User: Which surface of flagellar FliJ from Buchnera aphidicola does this minibinder cover?

Target: MKYKKILFCVLKNIEEKKIKQKAIYIQNLHIQKKKYIEQLKLLINFRNEYITKLNINVNLGMPIYYWRVYKNFISMLYNAVEENNDIIKTYEKKIKKNIDQWLKNHIKLKTWNYLNQKSIISFQNRYILEEHIINDEFSQLKFFKKGSYYDLKSYQ

Starting binder: MAALIEALEKLMEAIKDLFREIESDPGDDNDEDMKLLRILYDDLREDQAELLEEQEEEEDIEARSKRFLAKLEEGAVEFEEPLGDTDDY

Advisor: It lies along FliJ's helices, covering a lysine-rich stretch and a hydrophobic, partly aromatic patch. All structures and effects here are computed, with each model judged at its interface, and none is measured.

User: The binder's Phe68 rests on FliJ's Ala80, Glu83, Asn84 and Ile87, Lys71 grazes Met76, and Phe79 meets Val69, Tyr70 and Phe73. Are F68M, K71Q and F79H together good or bad for binding?

Advisor: Neither, as predicted, so the parent sequence stays. Met68 keeps target Ala80 and Glu83, Gln71 still grazes Met76, and His79 trades Phe73 for Tyr50. The binder shifts, and gains elsewhere may offset the losses.

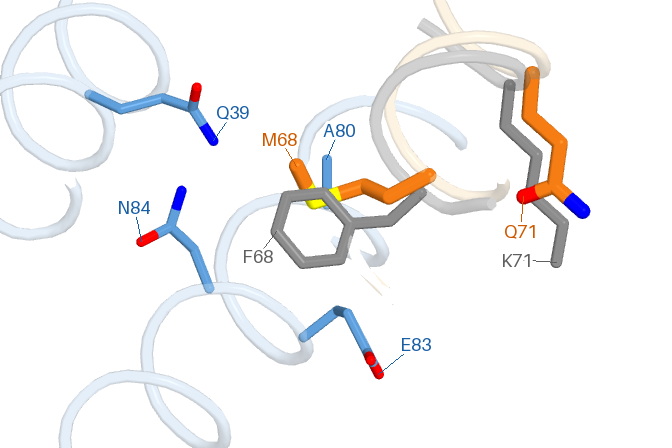
F68M and K71Q near target Gln39, Ala80, Glu83 and Asn84, with old side chains gray, new ones orange and target residues blue. Dashes in these pictures mark polar contacts in a single prediction; the text follows the consensus of the predictions, so the two can differ.

User: Binder Leu69 leans on target Gln39. Will L69I let the binder engage more strongly?

Advisor: No, about as strongly in the model, so it is not kept. Ile69 hardly reaches Gln39 in the shifted complex, suggesting that this contact matters little.

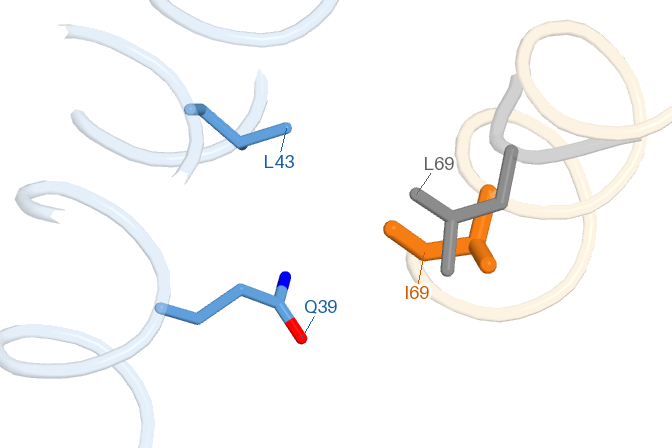
L69I beside target Gln39 and Leu43.

User: Binder Leu11 touches target Ile14. Is L11Q enhancing, neutral or detrimental for affinity?

Advisor: Greatly enhancing, by prediction, and this mutant becomes the parent sequence. Gln11 lies against FliJ's Leu11 and Ile14, and hydrogen-bonds to that leucine's backbone and to Glu15 and Lys18. The binder resettles, bringing its Leu4 and Ala7 onto Lys18. Glutamine probably suits this spot because its amide satisfies polar groups that leucine cannot.

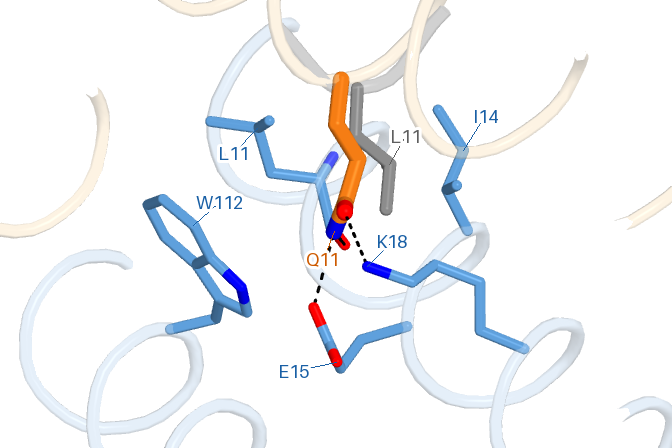
L11Q among target Leu11, Ile14, Glu15 and Lys18.

User: Tyr89, ending the binder's tail, has no stable partner. Weaker or stronger with Y89F?

Advisor: Neither, in the prediction. Phe89 finds no partner either, and the parent sequence stays.

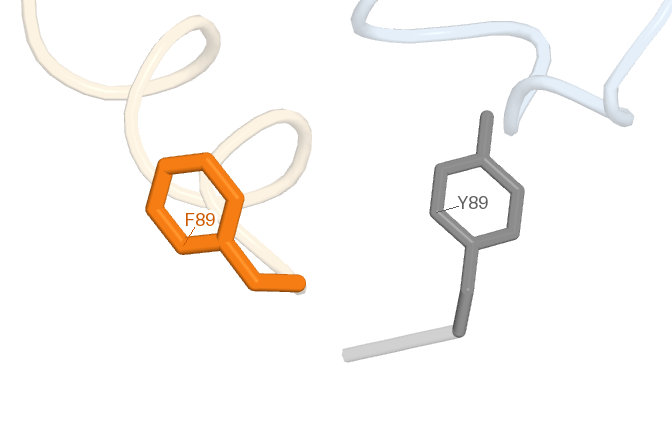
Y89F, with no target residue near enough to draw.

User: Binder Gln11 has that hydrogen-bond network, Lys35 has no lasting contact, and Phe79 now meets target Tyr50, Val69 and Tyr70. Good or bad: Q11N, K35R and F79Y?

Advisor: Bad for predicted binding, so they are dropped. The binder moves, and Asn11 retains only target Ile14. Arg35 stays free, while Tyr79 touches FliJ's Val69 and Phe73 and hydrogen-bonds to the Val69 backbone. Asparagine may be too short to sustain the network, though its effect is not isolated.

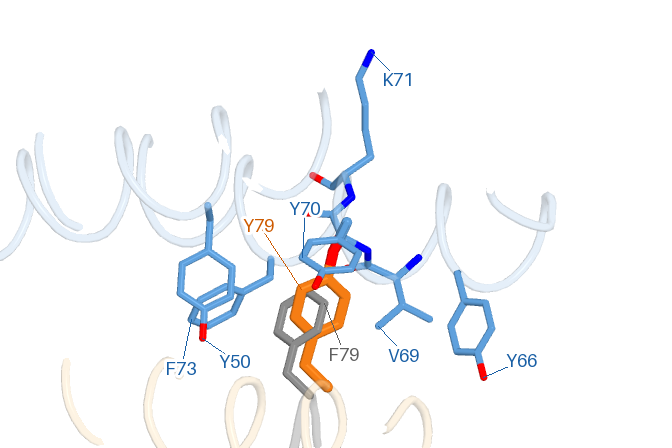
F79Y near target Tyr50, Val69, Tyr70 and Phe73.

User: Binder Leu37 touches target Trp112, Leu72 sits on Met76, Leu77 and Ala80, and Phe79 is as before. Will L37F, L72F and F79M strengthen engagement?

Advisor: No, modelled binding is far weaker, and the parent sequence stands. Phe37 loses its hold, Phe72 meets target Phe46, Phe73 and Leu77, and Met79 adds Phe73. The binder shifts, and its Gln11 loses the backbone bond. The larger rings may fit poorly, but no single mutation can be blamed.

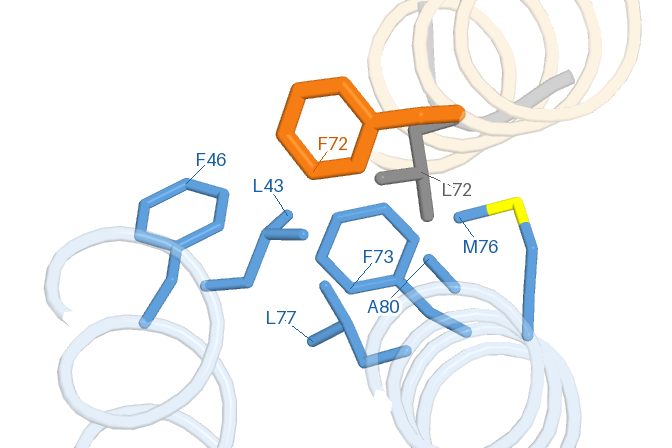
L72F among target Phe46, Phe73, Met76, Leu77 and Ala80.

User: Binder Glu54 hydrogen-bonds to target Tyr25 and Asn98, Glu58 to Tyr91, and both pair with Lys94. Binder Lys35 is free. How would you classify K35H, E54R and E58M?

Advisor: Strongly detrimental to computed affinity, so they are discarded. His35 stays free, Arg54 rests on target Tyr25 but nears positively charged Lys22, and Met58 only brushes Asn28. Both salt bridges vanish and the binder moves, suggesting that this basic stretch prefers acidic partners.

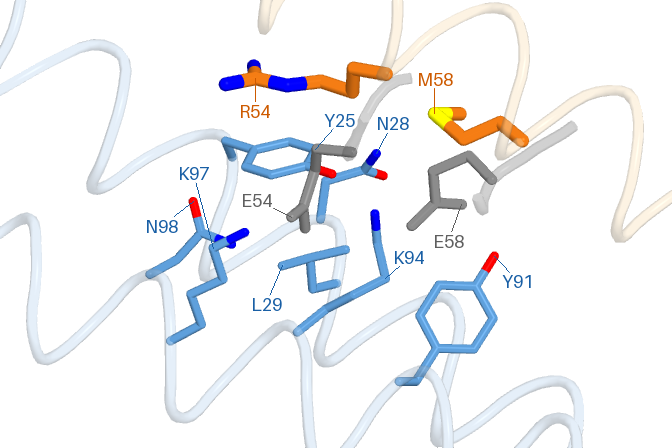
E54R and E58M near target Tyr25, Asn28, Tyr91, Lys94 and Asn98.

User: Binder Phe68 covers target Ala80, Glu83, Asn84 and Ile87. Weaker or stronger with F68W?

Advisor: Neither is expected, so phenylalanine stays. Trp68 exchanges target Asn84 and Ile87 for Gln39 and Leu43, while nearby binder residues lose contacts. The larger ring seems merely to redistribute the packing.

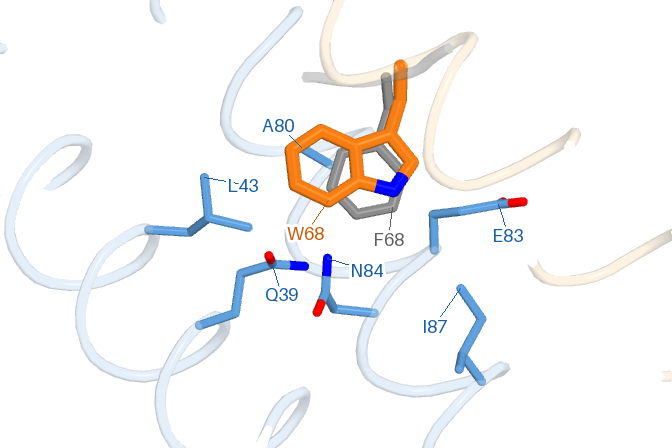
F68W beside target Gln39, Leu43, Ala80 and Glu83.

User: Binder Lys35 and Tyr89 lack partners, while Phe79 meets target Tyr50, Val69 and Tyr70. Good or bad: K35Q, F79I and Y89F?

Advisor: Neither good nor bad in the model, and none is kept. Gln35 and Phe89 remain free, and Ile79 holds the same patch plus target Phe73. A ring appears unnecessary there.

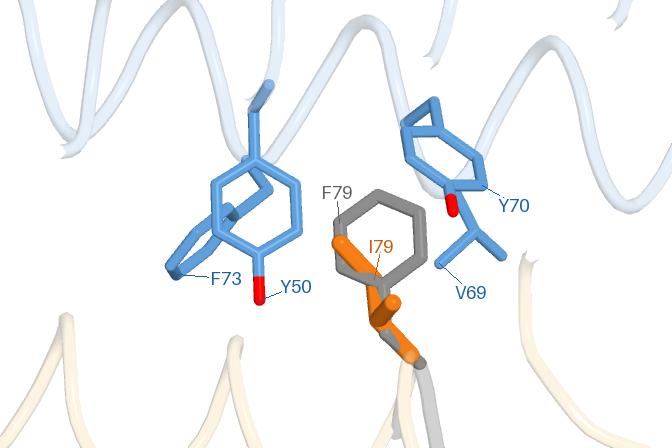
F79I against target Tyr50, Val69, Tyr70 and Phe73.

User: Will K35Q alone, replacing that unengaged lysine, make the binder hold more strongly?

Advisor: No, about as strongly by prediction, so the parent sequence stays. Gln35 likewise makes no lasting contact, which probably explains it.

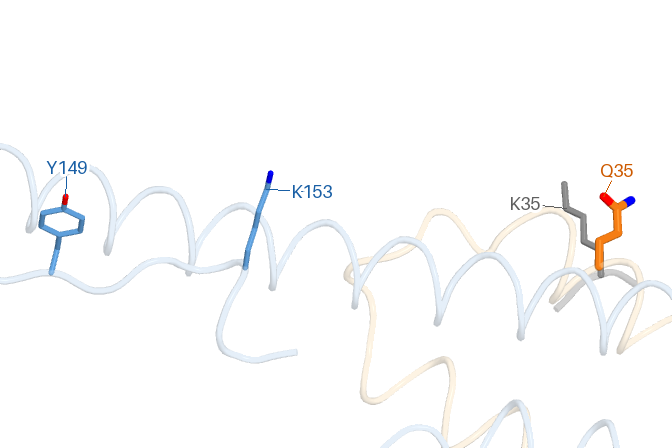
K35Q with target Tyr149 and Lys153.

User: Binder Ala3 grazes target Gln21, Glu21 touches Tyr3 and Lys4 and hydrogen-bonds to FliJ's Met1 backbone, and Ser65 meets Tyr36. Are A3G, E21R and S65N enhancing, neutral or detrimental?

Advisor: Enhancing for predicted affinity, and all three enter the parent sequence. Gly3 still grazes target Gln21, Arg21 keeps only Tyr3, and Asn65 keeps Tyr36 while adding a hydrogen bond to Gln39. Binder Leu18 also gains target Tyr3, and binder Ile22 and Asn30 gain Lys4. Either region could supply the benefit, since the mutations arrive together.

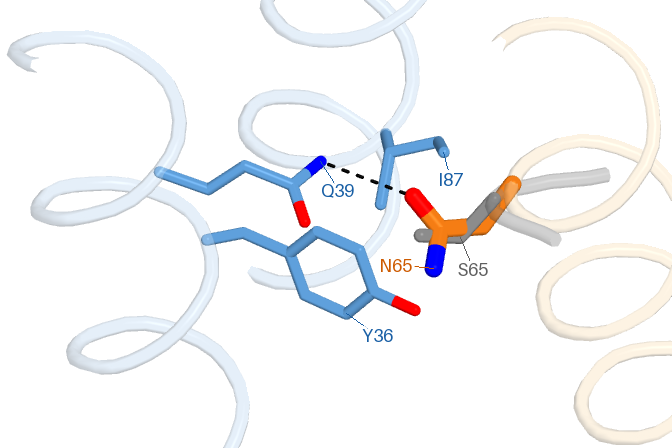
S65N beside target Tyr36, Gln39 and Ile87.

User: Binder Ala7 rests on target Lys18. Weaker or stronger with A7L?

Advisor: Neither, as computed, so alanine stays. Leu7 additionally reaches target Ile14 and Lys17, and the contacts do not explain why that brings no gain.

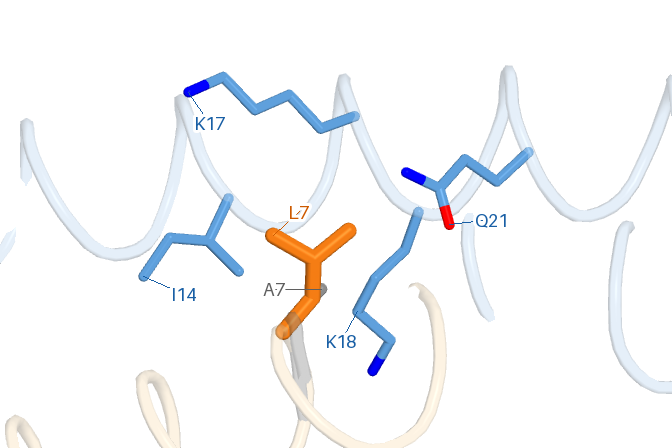
A7L near target Ile14, Lys17 and Lys18.

User: Binder Ile15 contacts target Leu11 and Trp112, Ile22 contacts Tyr3 and Lys4, and Asn30 hydrogen-bonds to Lys4. Good or bad: I15V, I22V and N30H?

Advisor: Bad for modelled binding, so the mutant is set aside. Val15 just brushes target Ile14, Val22 and His30 lose their partners, and the binder shifts. Shorter side chains, the lost hydrogen bond or both may be responsible.

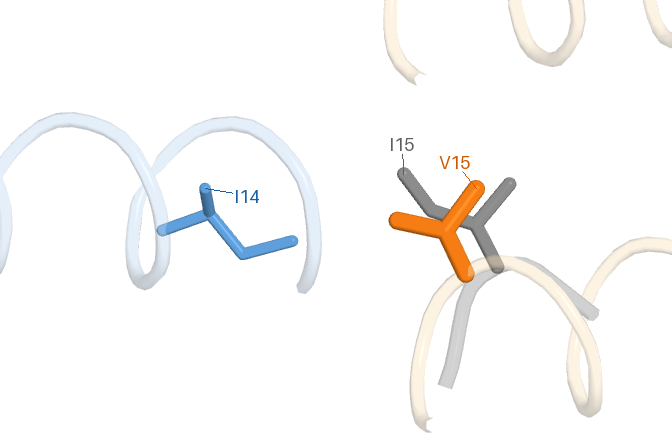
I15V beside target Ile14.

User: Pro82, in the binder's tail, has no consistent contact. Will P82I tighten engagement?

Advisor: No, predicted strength is similar, and proline stays. Ile82 reaches target Tyr65, Tyr66 and Val69, but extra packing at this edge apparently adds little.

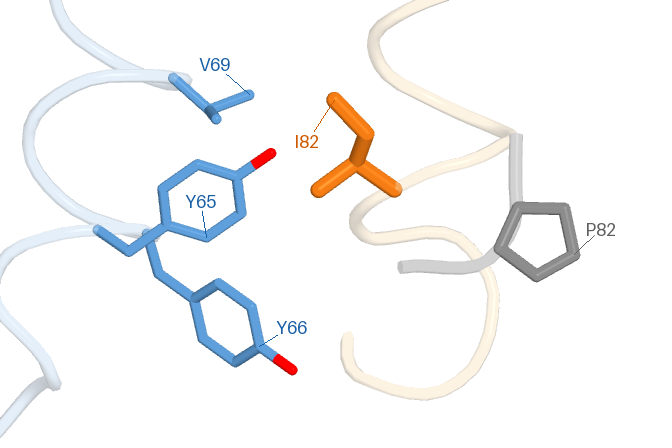
P82I near target Tyr65, Tyr66 and Val69.

User: Binder Gln11 bonds to target Leu11, Glu15 and Lys18, Glu50 bonds to Gln101, and Lys71 grazes Met76. How would you classify Q11Y, E50Y and K71M?

Advisor: Highly detrimental in the prediction, so none carries forward. The binder shifts, and Tyr11 keeps only target Ile14. Tyr50 lies against FliJ's Lys97, Asn98 and Gln101, hydrogen-bonding to Asn98, and Met71 still grazes Met76. A bulky tyrosine probably cannot reproduce glutamine's bonding geometry, though the other mutations may contribute.

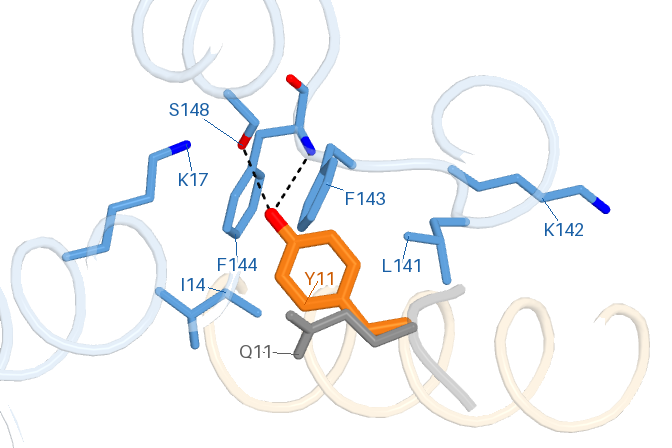
Q11Y with target residues including Ile14, Lys17 and Phe143.

User: In the binder's tail, Leu83 touches target Tyr65 and Tyr66, while Asp87 and Tyr89 are unengaged. Weaker or stronger with L83F, D87L and Y89F?

Advisor: Neither, as modelled, and the parent sequence stays. Phe83 keeps only target Tyr66, and Leu87 and Phe89 find no partners, so the added hydrophobic surface seems to go unused.

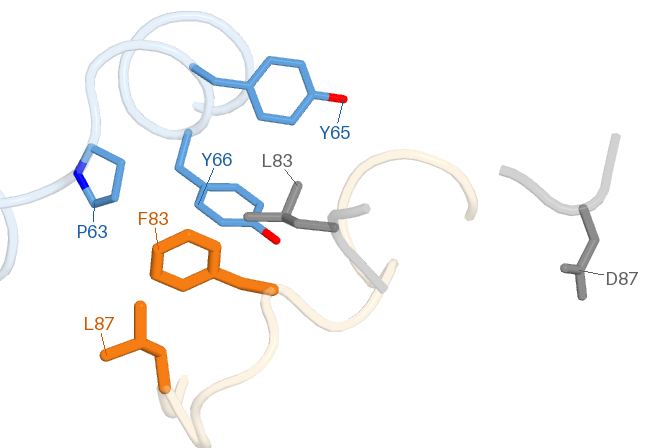
L83F and D87L with target Pro63, Tyr65 and Tyr66.

User: Which design comes out best overall?

Advisor: The one carrying L11Q, A3G, E21R and S65N, predicted to bind far better than the starting binder, with a confidently modelled interface.

Final binder: MAGLIEALEKQMEAIKDLFRRIESDPGDDNDEDMKLLRILYDDLREDQAELLEEQEEEEDIEARNKRFLAKLEEGAVEFEEPLGDTDDY

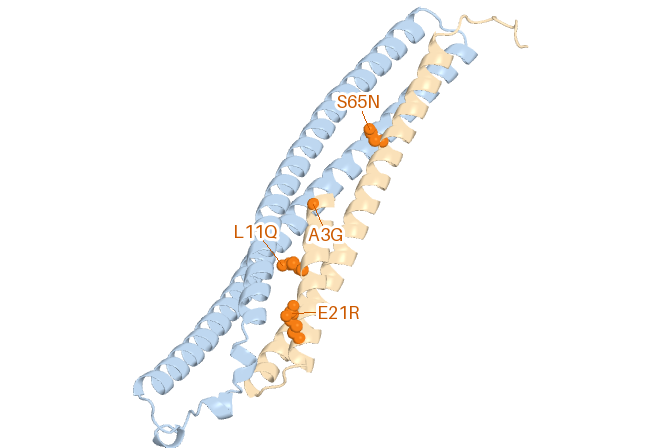
The final complex, with FliJ pale blue, the binder pale orange and side chains that differ from the start as orange spheres.

User: What does this target want from a binder?

Advisor: The predictions favor glutamine at binder position 11, bonding to FliJ's Leu11 backbone, Glu15 and Lys18. Nearby, they favor hydrophobic Ile15, Leu18, Ile22 and Leu37 against the target's Tyr3, Phe8, Leu11 and Trp112. Along the binder's second helix, acids at 43, 47, 54 and 57 pair with target Lys108, Lys97 and Lys94, while binder Glu58 bonds to Tyr25 and Asn65 to Gln39. Nonpolar side chains at 68, 72 and 79 cover the hydrophobic patch, with some latitude at 68 and 79.

The predictions disfavor combinations that replace Gln11, remove the acids at 54 and 58, shorten 15 and 22, or enlarge 37 and 72. Changing position 35 or making the tail more hydrophobic brings no expected gain.